How does a small helical protein grip a surface that is greasy in one place and strongly basic in the next? The target, a DUF3293 domain-containing protein from Alteromonadaceae, poses that problem. Its site mixes aliphatic and aromatic side chains with several arginines and lysines, so a binder must bury the first without stranding the charge of the second. The binder here is a 94-residue minibinder. Both the complexes and the binding outcomes described are computed from models, not measured.

Target sequence: MIDESLINAYRLAKYIVTYKDEECRLQVGSTSEFVDRMLHQQNIKTAYFITPENPFSCTVSEQENSLRHRRLRKEIDKLQYFYLAGYGTDEAEKWPKESSYLIFTDDESAMHNLAARFGQNALLKIAYKTPTQLLLLEPMHYIVSAK
Starting binder, the first template: PPQPKYNLSPEKLAIFKEKYEKIKKFFDDNPDLTPEQLADLVIEMADAISKVLGVGGKFKNERAKLVENFKDDKEGLEEILLNLLILGKSIINQ

This is the structural model for those sequences.
């Protein structure tokens, strides 16, 4: 179980999605007109914000994170999901940016499994006209429930 | 992102470090592990982490399910083990 200070950091973090020349901020507890428009255009109800970087919030090398990005993109491409690039950081932008993906799919179970496979403590869920949700993962329990 | 912080019993940490190093050495020394062997390392590493962090779990009871779920996905088991080894290293280096 991750501690409360880490959970609060996730809630307060700055999540950015890039589309063409624009940046759109996702904020836990707020709706996003940008994502709502994209969901409508894609005829899909949900999107998920996931990073492959730094499993369990443990910093790893840039080389390891680069390999993790390649693995995640391979999985997304295999499933043919539409996605946008983004990143997460703190409000003051003192954290190194964690490159991330906003993935458009209605398969929440697949997104939980994907985030857990990359050792992530959490992911975001953005449902049409609904506040962005922080979904907490229980990675140790996921190991026995994987697939 | 903020780094995790642990409230560790020194006694439990010493036991964990010994188990971590044994598992890591075995994995590093054996590039051709079977899915069954990888599942054993995953379970052993998960059990060691849960004990040092004080989180409950009976991972040894789930070996057969883990093997069945990943019998055709050896790479997936390797990825899971590598994530657990990263977590284990973070615990030791606190």
């Amino acid at each position: 179980m991750i501690d409360e200070s880490l959970i609060n950091a996730y809630r307060l973090a700055k999540y950015i999605v890039t589309y063409k020349d624009e940046e759109c901020r996702l904020q836990v507890g707020s709706t996003s007109e940008f994502v709502d428009r994209m969901l409508h255009q894609q005829n899909i109800k949900t999107a998920y914000f996931i990073t492959p970087e730094n499993p369990f919030s443990c910093t790893v090398s840039e080389q390891e994170n680069s390999l993790r990005h390649r693995r995640l993109r391979k999985e997304i491409d295999k499933l043919q999901y539409f996605y946008l690039a983004g990143y997460g950081t703190d409000e003051a932008e003192k954290w190194p940016k964690e490159s991330s993906y906003l993935i458009f799919t209605d398969d929440e179970s697949a997104m939980h499994n994907l985030a857990a496979r990359f050792g992530q403590n959490a992911l975001l869920k953005i449902a049409y006209k609904t506040p962005t949700q922080l979904l907490l993962l229980e990675p140790m329990h996921y190991i026995v429930s994987a697939k | 992102p903020p780094q995790p912080k642990y409230n560790l019993s020194p006694e439990k940490l010493a036991i964990f470090k010994e188990k971590y190093e044994k598992i890591k050495k075995f994995f590093d020394d054996n590039p051709d592990l079977t899915p069954e062997q990888l599942a054993d390392l995953v379970i052993e590493m998960a059990d060691a982490i849960s004990k040092v962090l004080g989180v409950g779990g009976k991972f040894k009871n789930e070996r057969a399910k883990l093997v069945e779920n990943f019998k055709d996905d050896k790479e997936g088991l390797e990825e899971i083990l590598l994530n657990l080894l990263i977590l284990g290293k973070s615990i030791i280096n606190q």

What happens when the binder's Ile86 is shortened by one carbon? In the I86V mutant, the mutation sits on helix 4, where Ile86 packs against the target's Pro55 and Val60.

Result: The mutation is computed to be favorable, and I86V joins the template. Val86 keeps both contacts. Nearby, the binder's Ile80 now meets target Ile143 and Leu84 meets Phe56, while Gln3 loses a hydrogen bond to the backbone of Ser57. Perhaps the smaller side chain simply fits this greasy spot with less crowding.

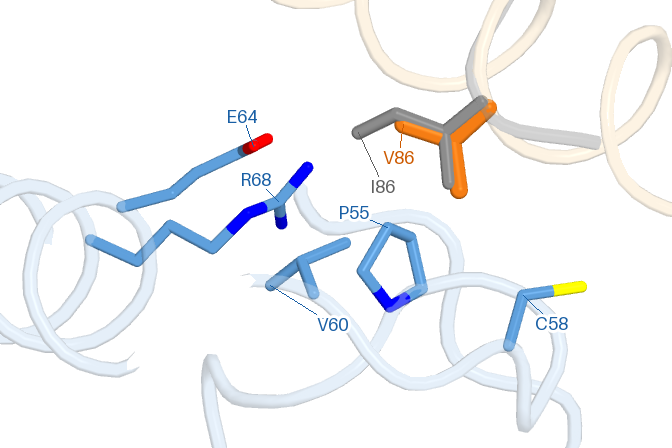
I86V in close-up, with the old side chain gray, the new one orange and target residues including Pro55, Val60 and Arg68 blue. Only one of the repeated predictions is pictured each time, with dashes for its possible hydrogen bonds; the description keeps to bonds found in a majority of the models.

Can a greasy side chain replace an acid beside a valine? Glu62, on the binder's helix 3, lies against the target's Val144, and the next mutant carries E62V.

Result: Predicted affinity falls, and the template stays as it is. Val62 still touches Val144, and a few contacts even appear elsewhere, so the contacts don't explain the loss. One possibility is that a negative charge is useful near such a basic surface.

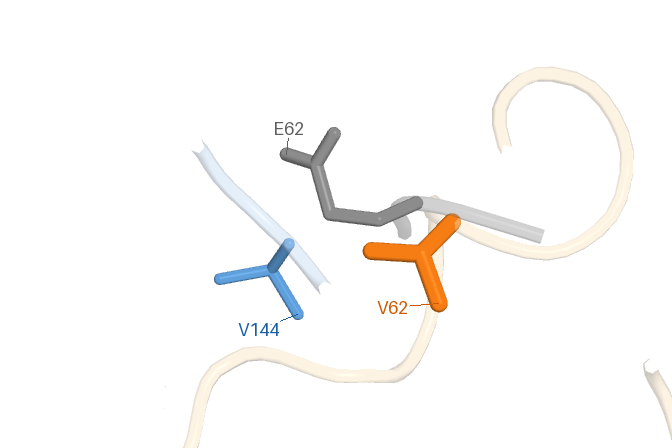
E62V in close-up, with target Val144.

Does an aromatic ring matter where it makes only slight contact? Phe70, on helix 3 of the binder, just grazes the target's Ile143. The mutation is F70V.

Result: This one is computed to be unfavorable, so Phe70 remains. Val70 has no lasting contact with the target, probably because it is too small to reach across as the ring does.

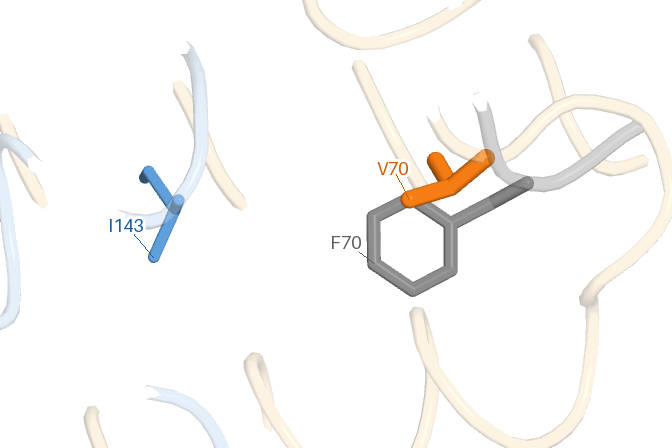
F70V in close-up, with target Ile143.

Is a polar side chain enough opposite an arginine, or is charge needed? Asp73 sits in a binder loop and forms a salt bridge with the target's Arg117. The D73Q mutant keeps the polarity but removes the charge.

Result: Predicted affinity falls; the template is unchanged. Gln73 makes only a glancing contact with Lys147, and the salt bridge is gone. A neutral side chain likely cannot replace that attraction.

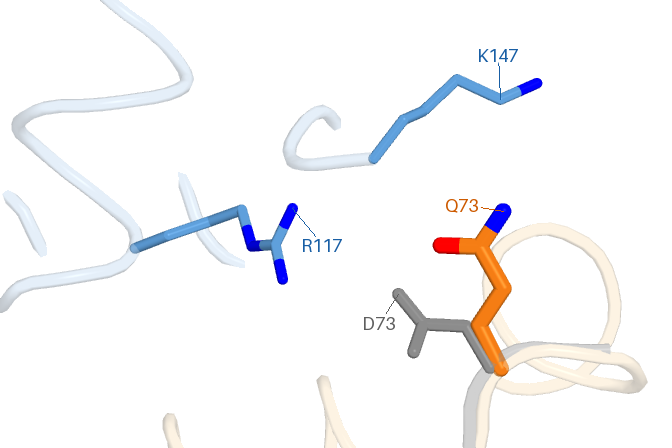
D73Q in close-up, with target Arg117 and Lys147.

What if an acid that already pairs with arginines becomes greasy? Glu79, on helix 4, packs on the target's Arg71 and forms salt bridges with both Arg71 and Arg117. The mutation is E79L.

Result: Here the mutation is computed to be favorable, and E79L enters the template beside I86V. Leu79 packs on Arg71, Arg117 and Phe118. The binder's Ile80 gains Arg117, though Leu84 gives up Met140. Covering Phe118 and the carbon chains of the arginines may be worth more here than the lost charge pairing.

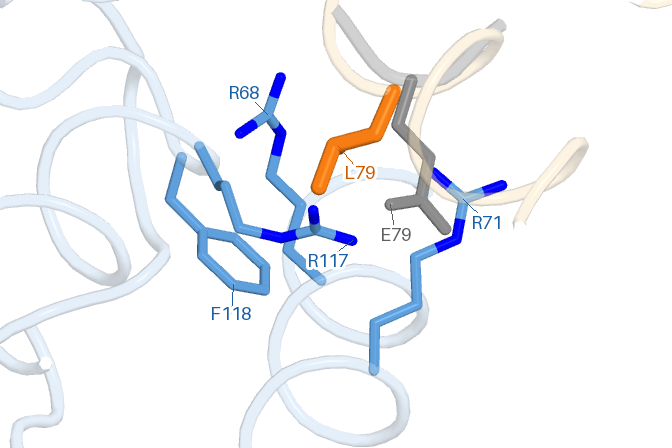
E79L in close-up, with target Arg68, Arg71, Arg117 and Phe118.

Can a large aromatic take the place of a hydrogen-bonding amide? Asn83, on helix 4, packs on the target's Pro55 and Phe56, hydrogen-bonds to Arg68 and also to the backbone of Arg117. The mutant carries N83Y.

Result: Predicted affinity falls sharply, and Asn83 stays. The model cannot place this mutant reliably, so its new contacts can't be read. Tyrosine is much bulkier and lacks the amide, which may cost both the fit and the hydrogen bonds.

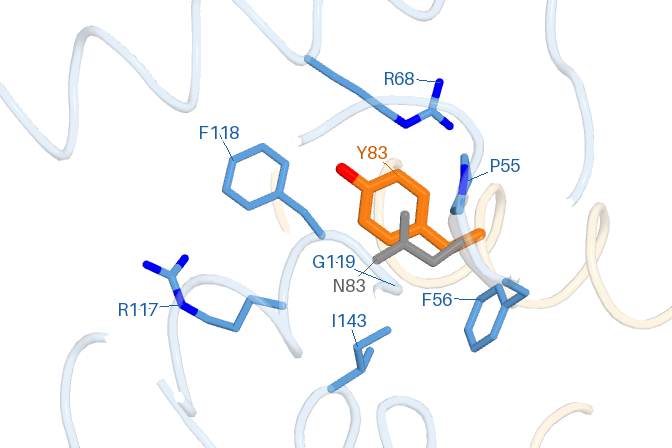
N83Y in close-up, with target residues including Pro55, Phe56, Arg68 and Arg117.

Does trimming a leucine in the middle of helix 3 open a gap or ease the fit? Leu66 packs on the target's Ile143, and the mutation is L66V.

Result: Predicted affinity rises, and L66V joins I86V and E79L in the template. Val66 still meets Ile143, and now the binder's Val42 and Phe59 do too, with Phe59 also touching Val144. Some contacts are lost, among them Asn69's hydrogen bond to the backbone of Val144. A slimmer side chain may let its greasy neighbors settle closer.

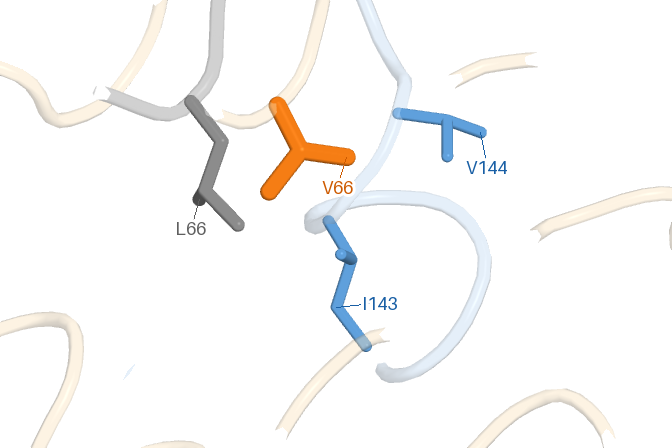
L66V in close-up, with target Ile143 and Val144.

Is any greasy side chain good enough at position 59? Phe59, on helix 3, packs on the target's Met140, Ile143 and Val144. The mutant swaps the ring for a flexible chain: F59M.

Result: The swap is computed to be unfavorable, and the template keeps Phe59. Met59 holds on to Val144 alone, and the salt bridge between the binder's Glu75 and target Lys74 disappears as well. The ring's breadth probably helps it cover several residues at once.

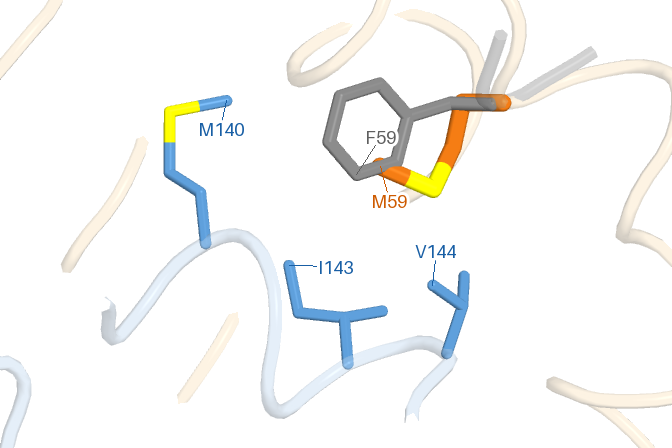
F59M in close-up, with target Met140, Ile143 and Val144.

Must the residue facing Phe56 be purely greasy? Leu87, on helix 4, packs on that target ring. The mutation L87K brings in a positive charge.

Result: Predicted affinity is essentially unchanged, so the template stands. Lys87 packs on Phe56 and Met140, while the binder's Phe59 loses Val144. Lysine's long carbon chain can plausibly stand in for leucine's grease.

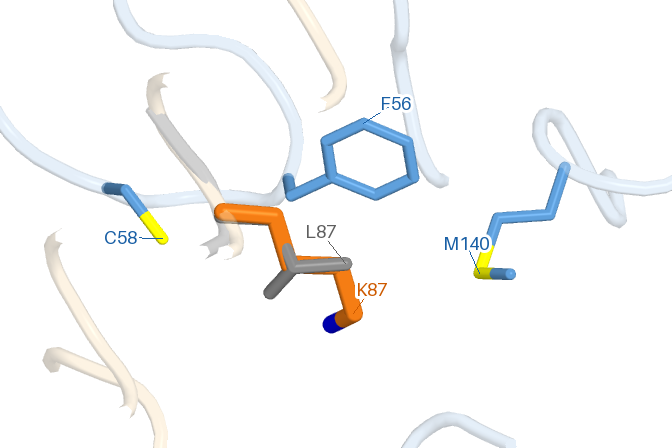
L87K in close-up, with target Phe56, Cys58 and Met140.

Would proline serve at position 66, where valine now packs on the target's Ile143? The V66P mutant places it within helix 3.

Result: Predicted affinity drops by a large margin, and Val66 is retained. Pro66 makes no stable contact with the target, Phe59 loses Ile143, and Glu62 and Lys65 both lose Val144. Proline disrupts helices, which would fit losses spread along this one.

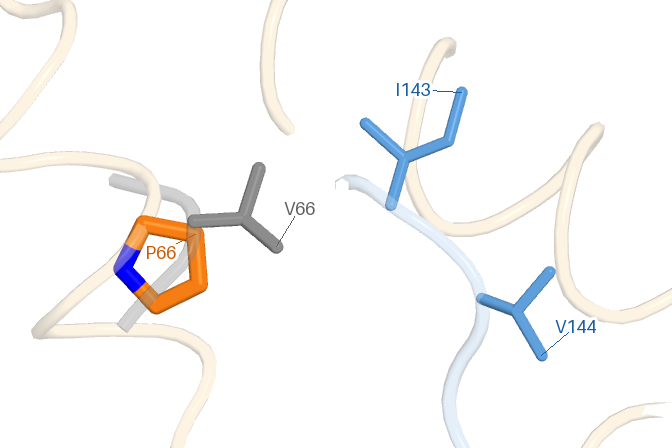
V66P in close-up, with target Ile143 and Val144.

Does a big ring at the binder's first residue find more to hold? Pro1, in the loop at the start of the chain, packs on the target's Trp95 and Pro96. The mutation is P1F.

Result: The mutant comes out about level with the template, which is kept. Phe1 turns to other target residues, Tyr10, Ala13, Gly88 and Glu98. Elsewhere, contacts are both gained and lost, including the Glu75 salt bridge to Lys74, so the changes may roughly cancel.

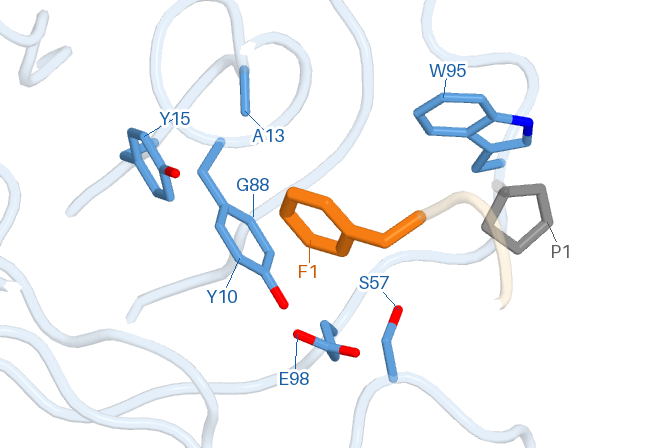
P1F in close-up, with target residues including Tyr10, Ala13, Trp95 and Glu98.

Can a larger aliphatic than valine replace Phe70? In the current template this helix 3 ring packs on the target's Tyr142 and Ile143. The mutant carries F70I.

Result: Predicted affinity falls, and Phe70 stays. Ile70 has no steady contact with the target, and Phe59 loses Ile143; new contacts by Asn69 and Leu79 don't make up for it. As with valine, the aliphatic side chain seems to lack the ring's reach.

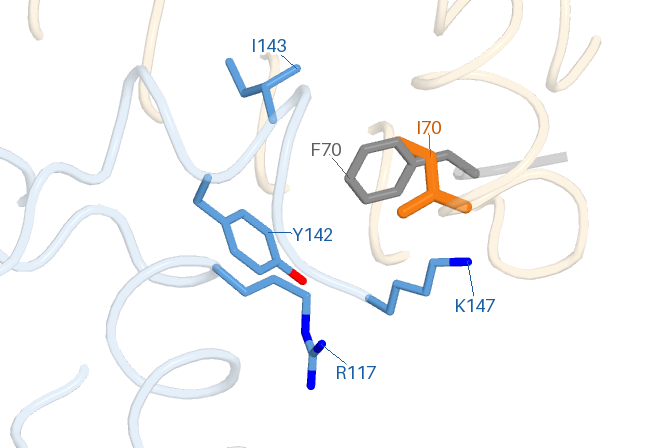
F70I in close-up, with target Arg117, Tyr142, Ile143 and Lys147.

How much does one carbon matter at position 49? Ile49, on helix 2, packs on the target's Met140, and the mutation is I49V.

Result: Very little, by prediction: the mutant is on a par with the template, which doesn't change. Val49 still packs on Met140, as might be expected of so similar a side chain.

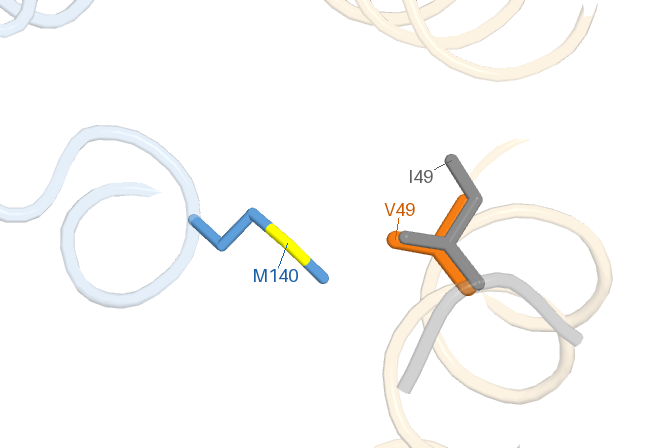
I49V in close-up, with target Met140.

Can Phe59 carry a hydroxyl group? The ring packs on the target's Met140, Ile143 and Val144, and F59Y adds polarity at its tip.

Result: The outcome is neutral, and the template keeps phenylalanine. Tyr59 retains all three contacts, while Asn69 moves its hydrogen bond from the backbone of Ile143 to that of Ala146. Keeping the aromatic ring probably preserves most of what matters.

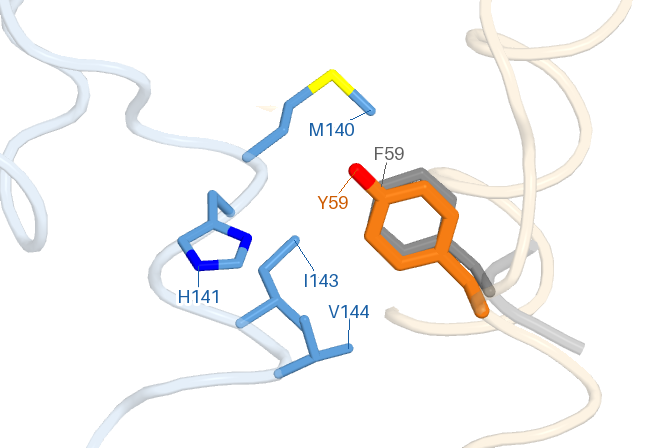
F59Y in close-up, with target Met140, His141, Ile143 and Val144.

Is there something to gain by adding grease near Met140? Ser50, on helix 2, only just reaches that target residue. The mutation is S50L.

Result: Predicted affinity holds steady, and Ser50 remains. Leu50 does pack on Met140, and Phe59 picks up His141, yet the contacts don't show why this brings no gain.

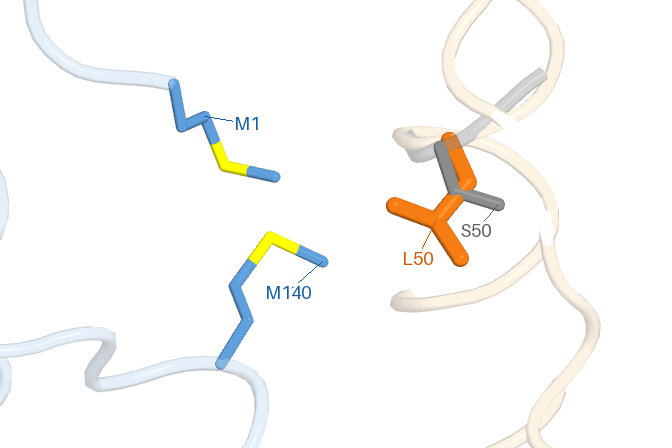
S50L in close-up, with target Met1 and Met140.

Does the acid at position 62 need its full length? Glu62 packs on the target's Val144, and E62D shortens it while keeping the charge.

Result: The mutant is computed to be equivalent, and the template stands. Asp62 still packs on Val144. Together with the poorer E62V, this fits the idea that the negative charge counts for more than the length.

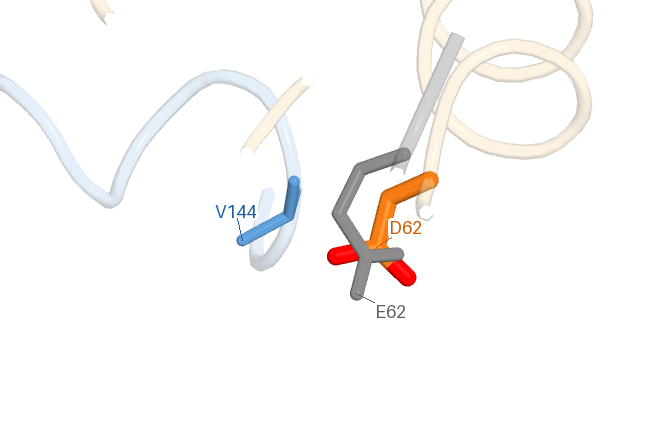
E62D in close-up, with target Val144.

Which design is best overall? It is the template carrying I86V, E79L and L66V, and its predicted affinity is far above that of the starting binder.

Final binder: PPQPKYNLSPEKLAIFKEKYEKIKKFFDDNPDLTPEQLADLVIEMADAISKVLGVGGKFKNERAKVVENFKDDKEGLELILLNLLVLGKSIINQ

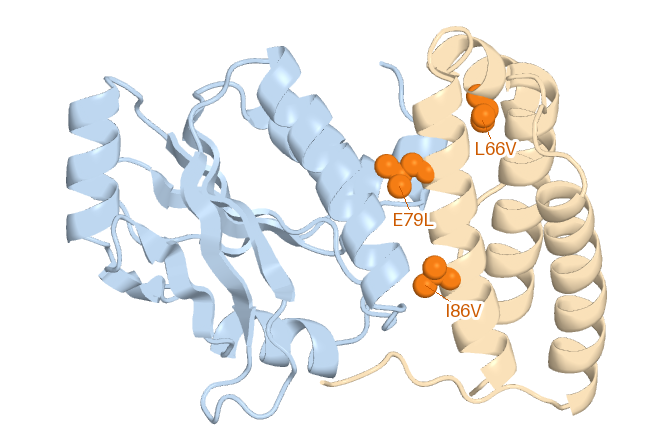
The whole final complex, with the target pale blue, the binder pale orange and the side chains that differ from the start shown as orange spheres.

What, then, does this target want from a binder? The predictions favor a greasy face on helices 3 and 4, broken by a few well-placed polar residues. Against the target's Met140, Ile143 and Val144, position 59 calls for an aromatic ring, with Phe and Tyr about equal and Met poorer. Position 70 favors Phe over Val or Ile. Position 66 suits Val better than Leu, and proline there should be avoided. Val is also preferred to Ile at position 86, near Pro55 and Val60.

Charge depends on place. Asp73 should keep its salt bridge with Arg117, at least in preference to Gln, and position 62 appears to want an acid of either length. At position 79, though, Leu beside Arg71, Arg117 and Phe118 is predicted to beat Glu, so not every arginine contact needs an acid. Asn83 is best left alone: it hydrogen-bonds to Arg68 and to the backbone of Arg117, and a bulky Tyr is strongly disfavored.

Positions 1, 49, 50 and 87 tolerate the mutations tried, which leaves room for other design needs. They also carry a caution, since an added contact, as with S50L, need not raise predicted affinity.